Antibody recognition of benzoyl-CoA oxygenase component A

The antibody Fv considered here covers a mixed surface on benzoyl-CoA oxygenase component A from Thermosediminibacteraceae. The site is built largely from loops and helical segments, where leucines and other nonpolar side chains lie beside several glutamates and a lysine. All structures are computed, and every gain or loss in binding is a prediction rather than a measurement.

Target sequence: MLVIDKTECIGCGTCFHLCPFDAIKEKHYGGKEIYEVIEESCMECLLCLKACPLRAVNWKEEDFERWDSVDKVC

Starting design: VH: QVQLQQPGTDLVKPGASVKLSCKASGYTFTSNLMHWVKQRPGQGLEWIGNIRPKSGKINQNEKFKNKATLTVDKSSSTAYMHLSSLTSEDSAVYYCAIRRYGVLYWGQGTTLTVSS VL: DIVMTQSQKFMSTSVGDRVSVTCKASQNVYEVLAWYQQKPGQSPKALIYSADMRSSGVPDRFTGSGSGTDFTLTISDVQSEDLTEYFCEQNFSLPMTFGGGTKLEIK

Predicted starting complex, target first:
């Protein structure tokens, strides 16, 4: 399933406004607004993953913890 | 490797019901939506609906809401689709499929024939 | 419902050619479009996701392009095994819907 990395999310809201299934909700974390994917509503269309400017949207499954292995050179 | 195992054929009479099965393996069954798709020759593909195995939540095409009922058995990693009041219009290949990485991974398909 | 239209049901091509299969959506689906290949008697095989991203194991001669309503699957250097059927799918809005398919055949 899709998850948004809380530490990478800048709260821009791009994913929230684009999601056609209303599967993204605003949350508060560390004094900022960030976004979270709601599993029960997500249809895995990947629009949010492709649109995120910081690539904060990734897969949660063990065989695809890719954001943990991504180069940190940005 | 993802595998979705479906019986190859089923033959039923008009007015009867049928329960089509889809046994999943090669992934965590509760991690993906299970979709059902109907394919008739010359009619193309129609999405019937999906079910989230973890919660049992269903999204269904309005066209099929009185025709198809979707269930899962988590203990056997098997999804089911019950089709009721069968007519010749229900003769088709029925696929189960899961969405991973933005695309559907399809089962083998069950060819259902509804014949007098 | 979003209607997905593949205007050409059949297309003739030759091995080694470049061919483009088109798909039109009746409404904006952004980039939420997939392409599938289906050989006779087989279940569909995924080729492209998110309009332009190749699925794992798909040869680089398959490329997807487009956004919004107009999408193209391009096959460069057509191989004999590519002479089969292709269809698009949108997953932007429920019900998800499919194109009617385009069969590539030998010229």

Antibody residues are labelled HC for the heavy chain or LC for the light chain, and unlabelled residues belong to the target. Numbering runs sequentially along each chain and follows no antibody scheme. Each trial mutates the reference, the best design so far, and is compared with it.

Trial 1. HC Ser31Glu with HC Arg52Glu scores far below the starting design. HC Ser31 only brushes Met1 and Glu44, but HC Arg52, in CDR-H2, lies against Glu40 and hydrogen-bonds to the backbone of Glu39 and Cys42. The variant cannot be placed on the target with confidence. Glutamate cannot donate those hydrogen bonds, and both mutations bring negative charge to an acidic region. The loss of the arginine is the likelier cause, although the pair is not separated.

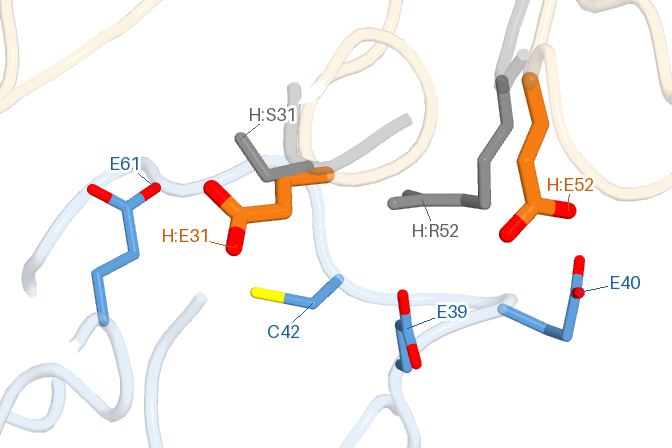
HC Arg52Glu and HC Ser31Glu laid onto the earlier pose near Glu39, Glu40, Cys42 and Glu61, with old side chains gray, new ones orange and target residues blue. Only one of the repeated predictions is pictured each time, with dashes for its possible hydrogen bonds; a bond that most other predictions lack is treated as absent in the text.

Trial 2. HC Asn32His with LC Tyr30Arg comes out ahead in the prediction. In CDR-H1, an asparagine that grazes Glu44 gives way to a histidine resting on Trp59. In CDR-L1, the arginine keeps the tyrosine's contact with Leu47 but not that with Leu18. Nearby, LC Glu31 gains contact with Leu47 and LC Ser50 loses a backbone hydrogen bond to Lys50, while HC Lys57 settles against Glu40. The new ring contact or the added positive charge could explain the gain. Both mutations enter the reference.

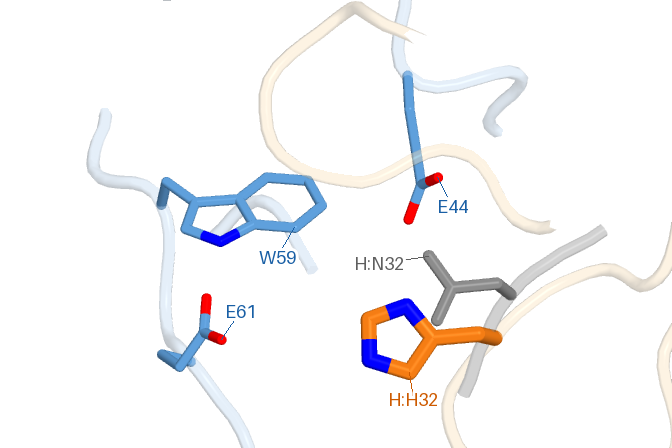
HC Asn32His with Glu44, Trp59 and Glu61.

Trial 3. With HC Asn59Tyr and LC Leu94Val, the design falls behind in the prediction. HC residue 59 still touches Met43, and LC residue 94, in CDR-L3, still touches Phe21. Hydrogen bonds even appear from HC Arg52 to the backbone of Glu40 and from the backbone of LC Ser50 to Lys50. The contacts do not account for the decline.

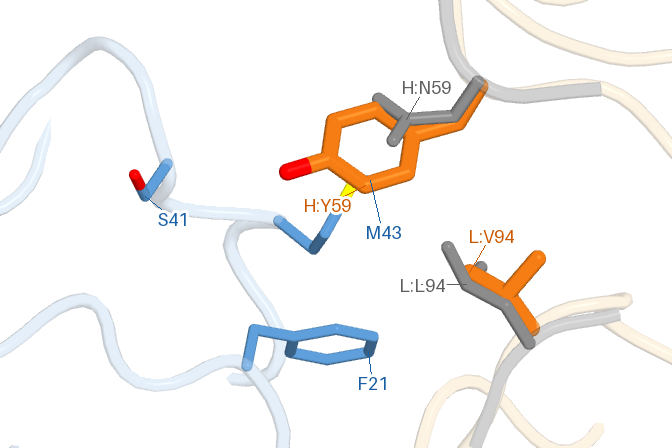
LC Leu94Val and HC Asn59Tyr with Phe21, Ser41 and Met43.

Trial 4. LC Leu94Pro alone scores far below the reference. Proline meets Phe21 as leucine does, so no partner is lost. Like the valine of trial 3, however, it has a shorter reach and may cover the aromatic ring less well. Proline also restricts the backbone, which could distort CDR-L3.

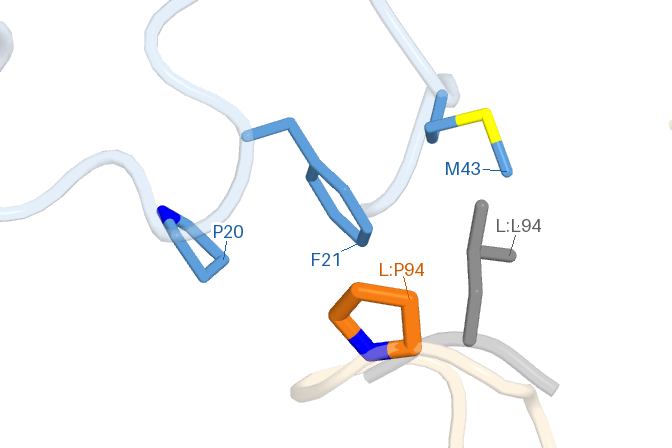
LC Leu94Pro with Pro20, Phe21 and Met43.

Trial 5. The pair HC His32Asp and LC Asp52Leu comes out behind in the prediction. HC residue 32 gives up its contact with Trp59 and places a carboxylate near that of Glu44. LC residue 52, in CDR-L2, loses its salt bridge to Lys50 and finds no lasting replacement. One mutation thus introduces a likely repulsion while the other removes an attraction, and either could be responsible.

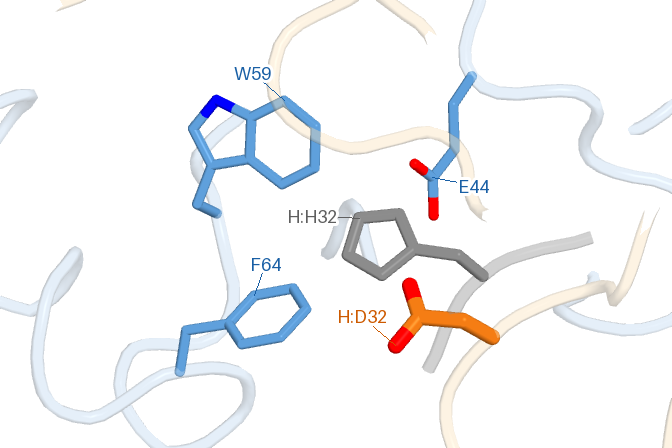
HC His32Asp with Glu44, Trp59 and Phe64.

Trial 6. HC Lys54Arg with HC Ser55Thr scores about level with the reference. Arginine preserves the lysine's salt bridge to Glu39, and threonine preserves the serine's hydrogen bond to Glu40 while leaning on that residue as well. This part of CDR-H2 seems to tolerate exchanges that retain the positive charge and the hydroxyl. With no clear gain, neither is kept.

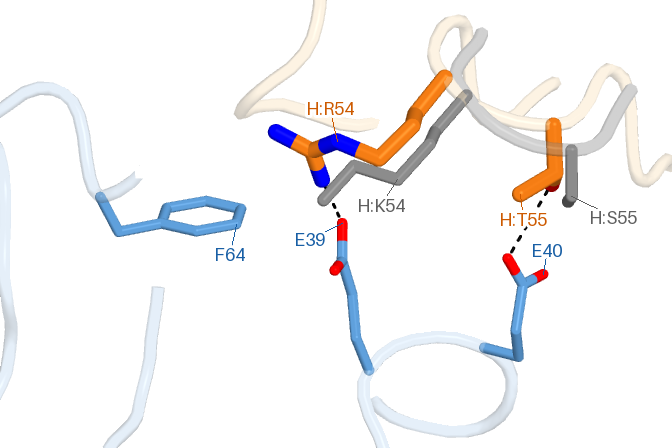
HC Lys54Arg and HC Ser55Thr with Glu39, Glu40 and Phe64.

Trial 7. HC Tyr27Leu together with HC Ser31Asn scores above the reference. HC residue 27 has no persistent target contact in either form. HC Asn31 rests against Met1, whereas the serine only skims Glu39. HC Thr28 gains a hydrogen bond to Glu62, while HC His32 leaves Trp59 and HC Leu33 leaves Met43. The pattern suggests that CDR-H1 resettles on the target, an effect to which either mutation might contribute. Both are carried forward.

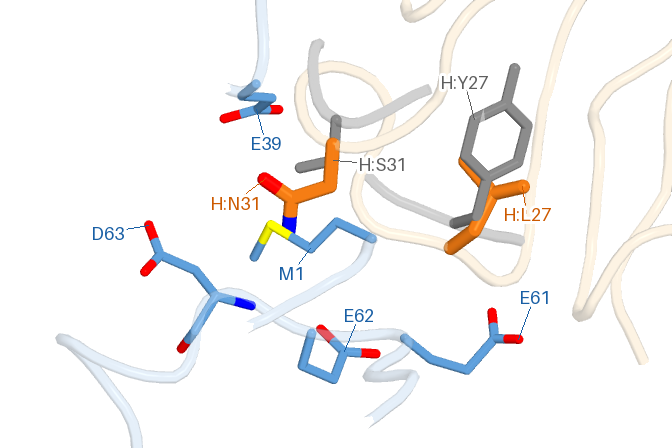
HC Ser31Asn and HC Tyr27Leu with Met1, Glu39, Glu61, Glu62 and Asp63.

Trial 8. LC Phe92Leu puts the design far behind in the prediction. The leucine in CDR-L3 still touches Pro20 and Leu47, although LC Glu31 loses its own contact with Leu47. Nonpolar character alone appears insufficient here. A flat aromatic ring probably fits against the proline and leucine more closely than a branched aliphatic chain can.

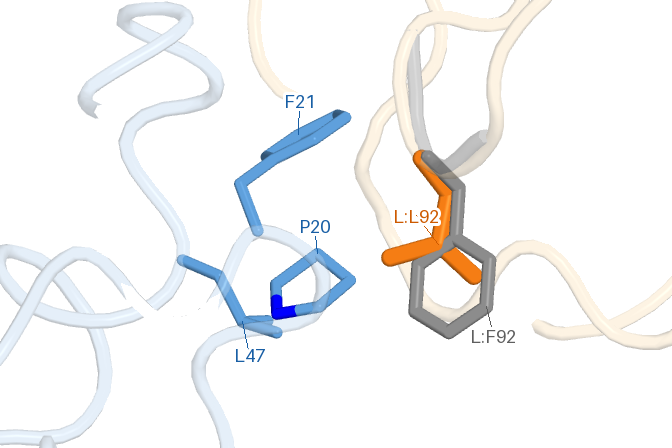
LC Phe92Leu with Pro20, Phe21 and Leu47.

Trial 9. Combining LC Tyr49Arg with LC Phe92Trp gives a design that scores far below the reference. The framework residue LC Tyr49 lies on Leu46, whereas the arginine turns to Asp71, forming a salt bridge and a hydrogen bond to its backbone. Tryptophan retains Pro20 and Leu47. Further polar contacts appear at Glu44 and Lys50, but HC Thr28 loses Glu62, LC Glu31 loses Leu47 and LC Leu94 loses Met43. The new polar bonds may be poor compensation for lost nonpolar contact, or the indole may be too large.

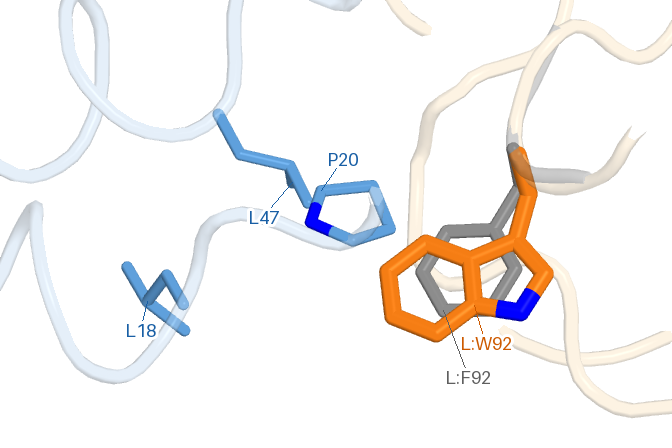
LC Phe92Trp with Leu18, Pro20 and Leu47, the old binder laid onto the new pose.

Trial 10. LC Phe92Tyr leaves the prediction essentially unchanged. Tyrosine sits against Pro20 and Leu47 just as phenylalanine does, and its hydroxyl finds no new partner. Set beside trial 8, this suggests that the six-membered aromatic ring is the feature that matters. The reference keeps phenylalanine.

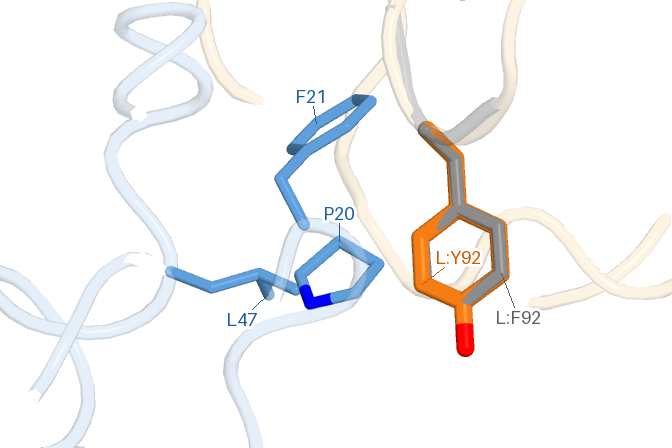
LC Phe92Tyr with Pro20, Phe21 and Leu47.

Trial 11. HC Arg52Ile with HC Lys57Arg comes out far behind in the prediction. Isoleucine still touches Glu40 but cannot make the arginine's hydrogen bonds to the backbone of Glu39, Glu40 and Cys42. HC Arg57 keeps the lysine's contacts and adds a salt bridge to Glu40. The pose shifts, bringing HC Lys54 near the like-charged Lys60 and breaking the links of HC Thr28 to Glu62, HC Arg100 to Glu61 and HC Tyr101 to Leu46. Together with trial 1, this points to HC Arg52 as an anchor, although neither trial changes it alone.

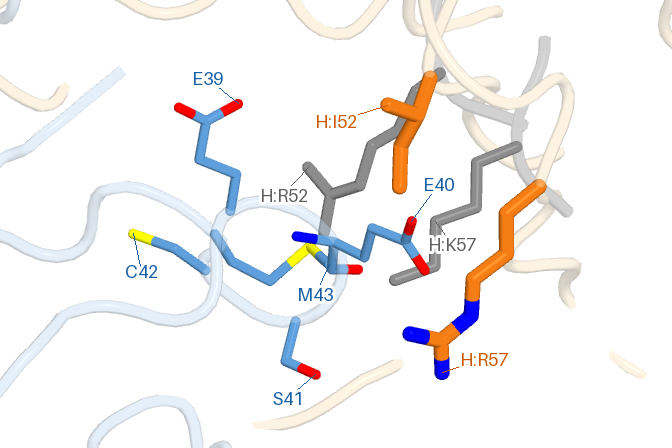
HC Arg52Ile and HC Lys57Arg with Glu39, Glu40, Ser41, Cys42 and Met43.

Trial 12. The variant carrying HC Asn31Trp and HC Gly102Pro scores below the reference. Tryptophan trades Met1 for Lys60 and Phe64. In CDR-H3, glycine lightly touches Glu44 and Leu46, and proline only Leu46. HC Arg52 gains a salt bridge to Glu40 and HC Arg99 a hydrogen bond to the backbone of Glu44, but HC Thr28 loses Glu62, LC Glu31 loses Leu47 and LC Tyr49 loses Leu46. Either the bulky indole or the stiffened loop could unsettle the fit.

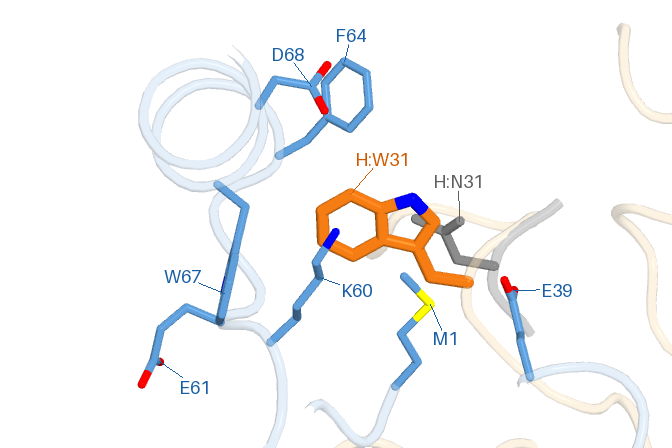
HC Asn31Trp with Met1, Glu39, Lys60, Glu61 and Phe64.

Trial 13. LC Val32Tyr drops the design far behind in the prediction. The valine in CDR-L1 nestles against Cys45 and Leu47, and with tyrosine in its place no reliable pose emerges. The simplest inference is steric: a space suited to a compact nonpolar side chain has no room for a phenol ring.

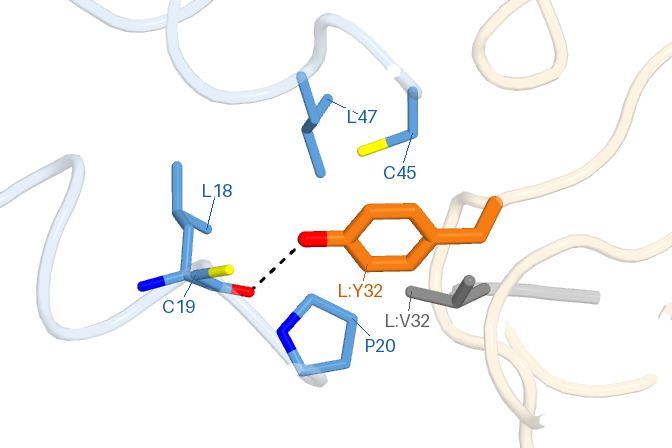
LC Val32Tyr with Leu18, Cys19, Pro20, Cys45 and Leu47.

Trial 14. HC Ser55Ala paired with LC Ser50Ala scores below the reference. Without its hydroxyl, HC residue 55 loses the hydrogen bond to Glu40 and has no stable contact left. LC residue 50 stays with Lys50, exchanging a packing contact for a backbone hydrogen bond. The missing hydroxyl on the heavy chain is the more evident loss, consistent with the tolerance of threonine in trial 6, but the light-chain mutation may share in the result.

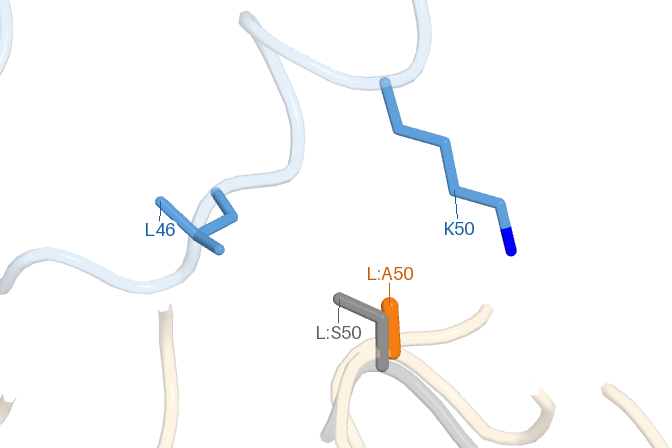
LC Ser50Ala with Leu46 and Lys50.

Trial 15. Introducing HC Asn31Arg and LC Glu31Phe leaves the design behind in the prediction. The arginine keeps the contact with Met1 but forms no salt bridge with the nearby acids. Phenylalanine retains Leu47 and also lies against Lys50, though it lacks the glutamate's complementary charge. Elsewhere, HC Lys54 loses its salt bridge to Glu39 and HC Tyr101 loses Leu49. These larger side chains seem to cost more in established contacts than they add.

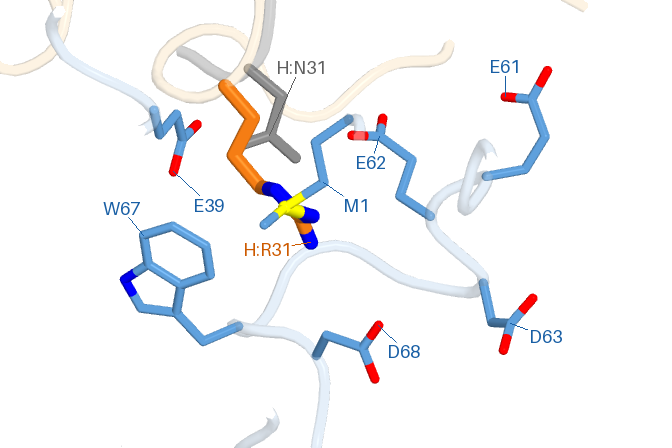
HC Asn31Arg with Met1, Glu39, Glu61, Glu62 and Asp63.

Trial 16. HC Arg99Lys with LC Phe92Leu scores far below the reference. Lysine keeps the arginine's contact with Glu44, while the leucine now reaches Pro20 but not Leu47. LC Arg30 gains a hydrogen bond to the backbone of Leu18, yet HC Tyr101 loses Leu46 and Leu49, and HC Thr28 loses Glu62. Since LC Phe92Leu causes a large drop by itself in trial 8, little can be concluded about the lysine.

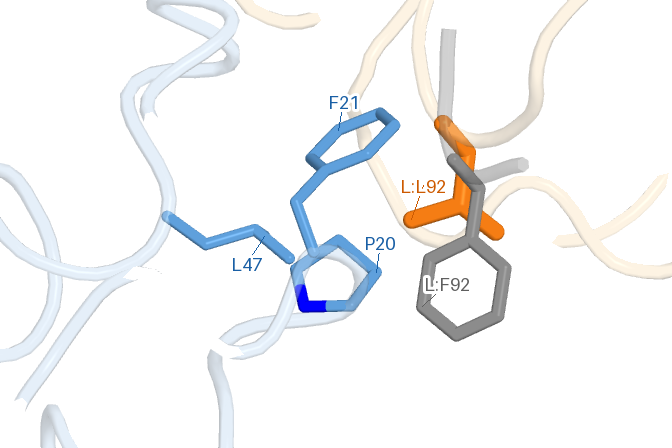
LC Phe92Leu with Pro20, Phe21 and Leu47.

Trial 17. On its own, HC Arg99Glu comes out far behind in the prediction. The arginine in CDR-H3 lies against Glu44, and once its charge is reversed the complex can no longer be modelled with confidence. Repulsion between the two carboxylates is the probable reason. A contact can evidently be sensitive to charge even when it is not a salt bridge.

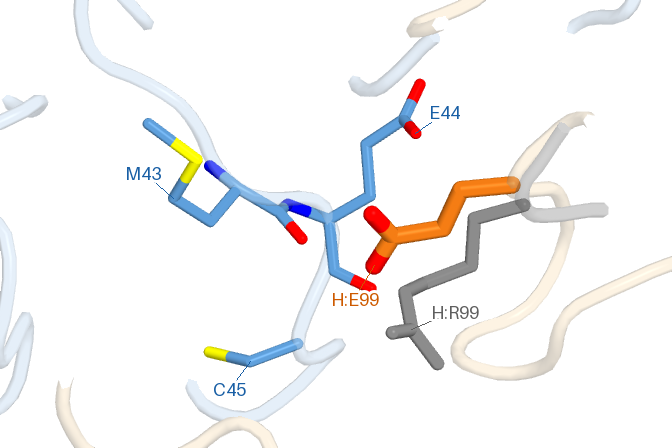
HC Arg99Glu laid onto the earlier pose beside Met43, Glu44 and Cys45.

Trial 18. HC Thr28Gln scores above the reference. Threonine hydrogen-bonds to Glu62, whereas glutamine makes a backbone hydrogen bond with that residue and lies along both Glu62 and Phe64. HC His32 now also touches Glu62 and hydrogen-bonds to it. The longer neutral side chain appears to seat CDR-H1 more fully on this target loop. The mutation joins the reference.

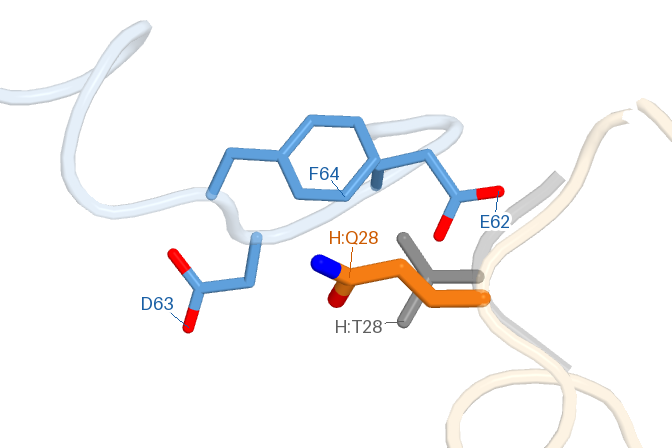
HC Thr28Gln with Glu62, Asp63 and Phe64.

The best design overall carries HC Tyr27Leu, HC Thr28Gln, HC Ser31Asn, HC Asn32His and LC Tyr30Arg. It comes out far ahead of the starting design in the prediction, and its interface is modelled with confidence.

Final design: VH: QVQLQQPGTDLVKPGASVKLSCKASGLQFTNHLMHWVKQRPGQGLEWIGNIRPKSGKINQNEKFKNKATLTVDKSSSTAYMHLSSLTSEDSAVYYCAIRRYGVLYWGQGTTLTVSS VL: DIVMTQSQKFMSTSVGDRVSVTCKASQNVREVLAWYQQKPGQSPKALIYSADMRSSGVPDRFTGSGSGTDFTLTISDVQSEDLTEYFCEQNFSLPMTFGGGTKLEIK

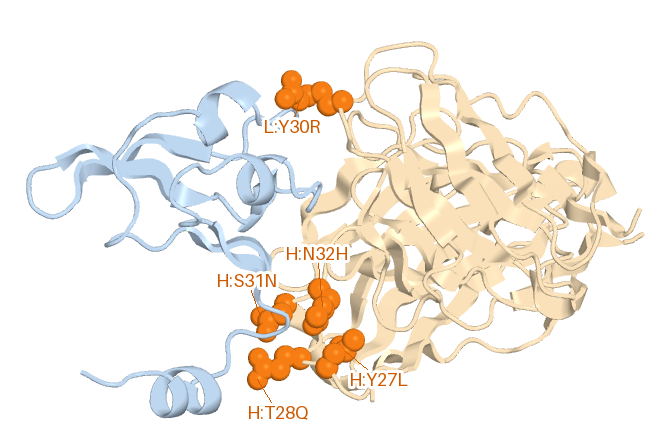
The whole final complex, with the target pale blue, the binder pale orange and side chains that differ from the start shown as orange spheres.

Over the acidic part of this target, the predictions favor positive charges and hydrogen-bond donors. HC Arg52 holds the backbone of Glu39 and Cys42, HC Arg99 lies against Glu44, and HC Arg100 pairs with Glu61. A basic residue at HC 54 suits Glu39, and a small hydroxyl side chain at HC 55 suits Glu40. Around Glu62, the favored arrangement is polar and of moderate size, with HC Gln28, HC Asn31 and HC His32 all hydrogen-bonding to that one residue.

Over the nonpolar part, the predictions favor a close match of shape: phenylalanine or tyrosine at LC 92 for Pro20 and Leu47, leucine at LC 94 for Phe21, and a compact valine at LC 32 for Cys45 and Leu47. LC Tyr49 and HC Tyr101 cover Leu46, with the latter extending to Leu49 and Trp59. The clearest changes to avoid are an acid at HC 99, a bulky ring at LC 32, leucine at LC 92 and proline at LC 94. Paired mutations also caution against replacing HC Arg52, placing acids or large residues on the contact face of CDR-H1, and removing the carboxylates near Lys50.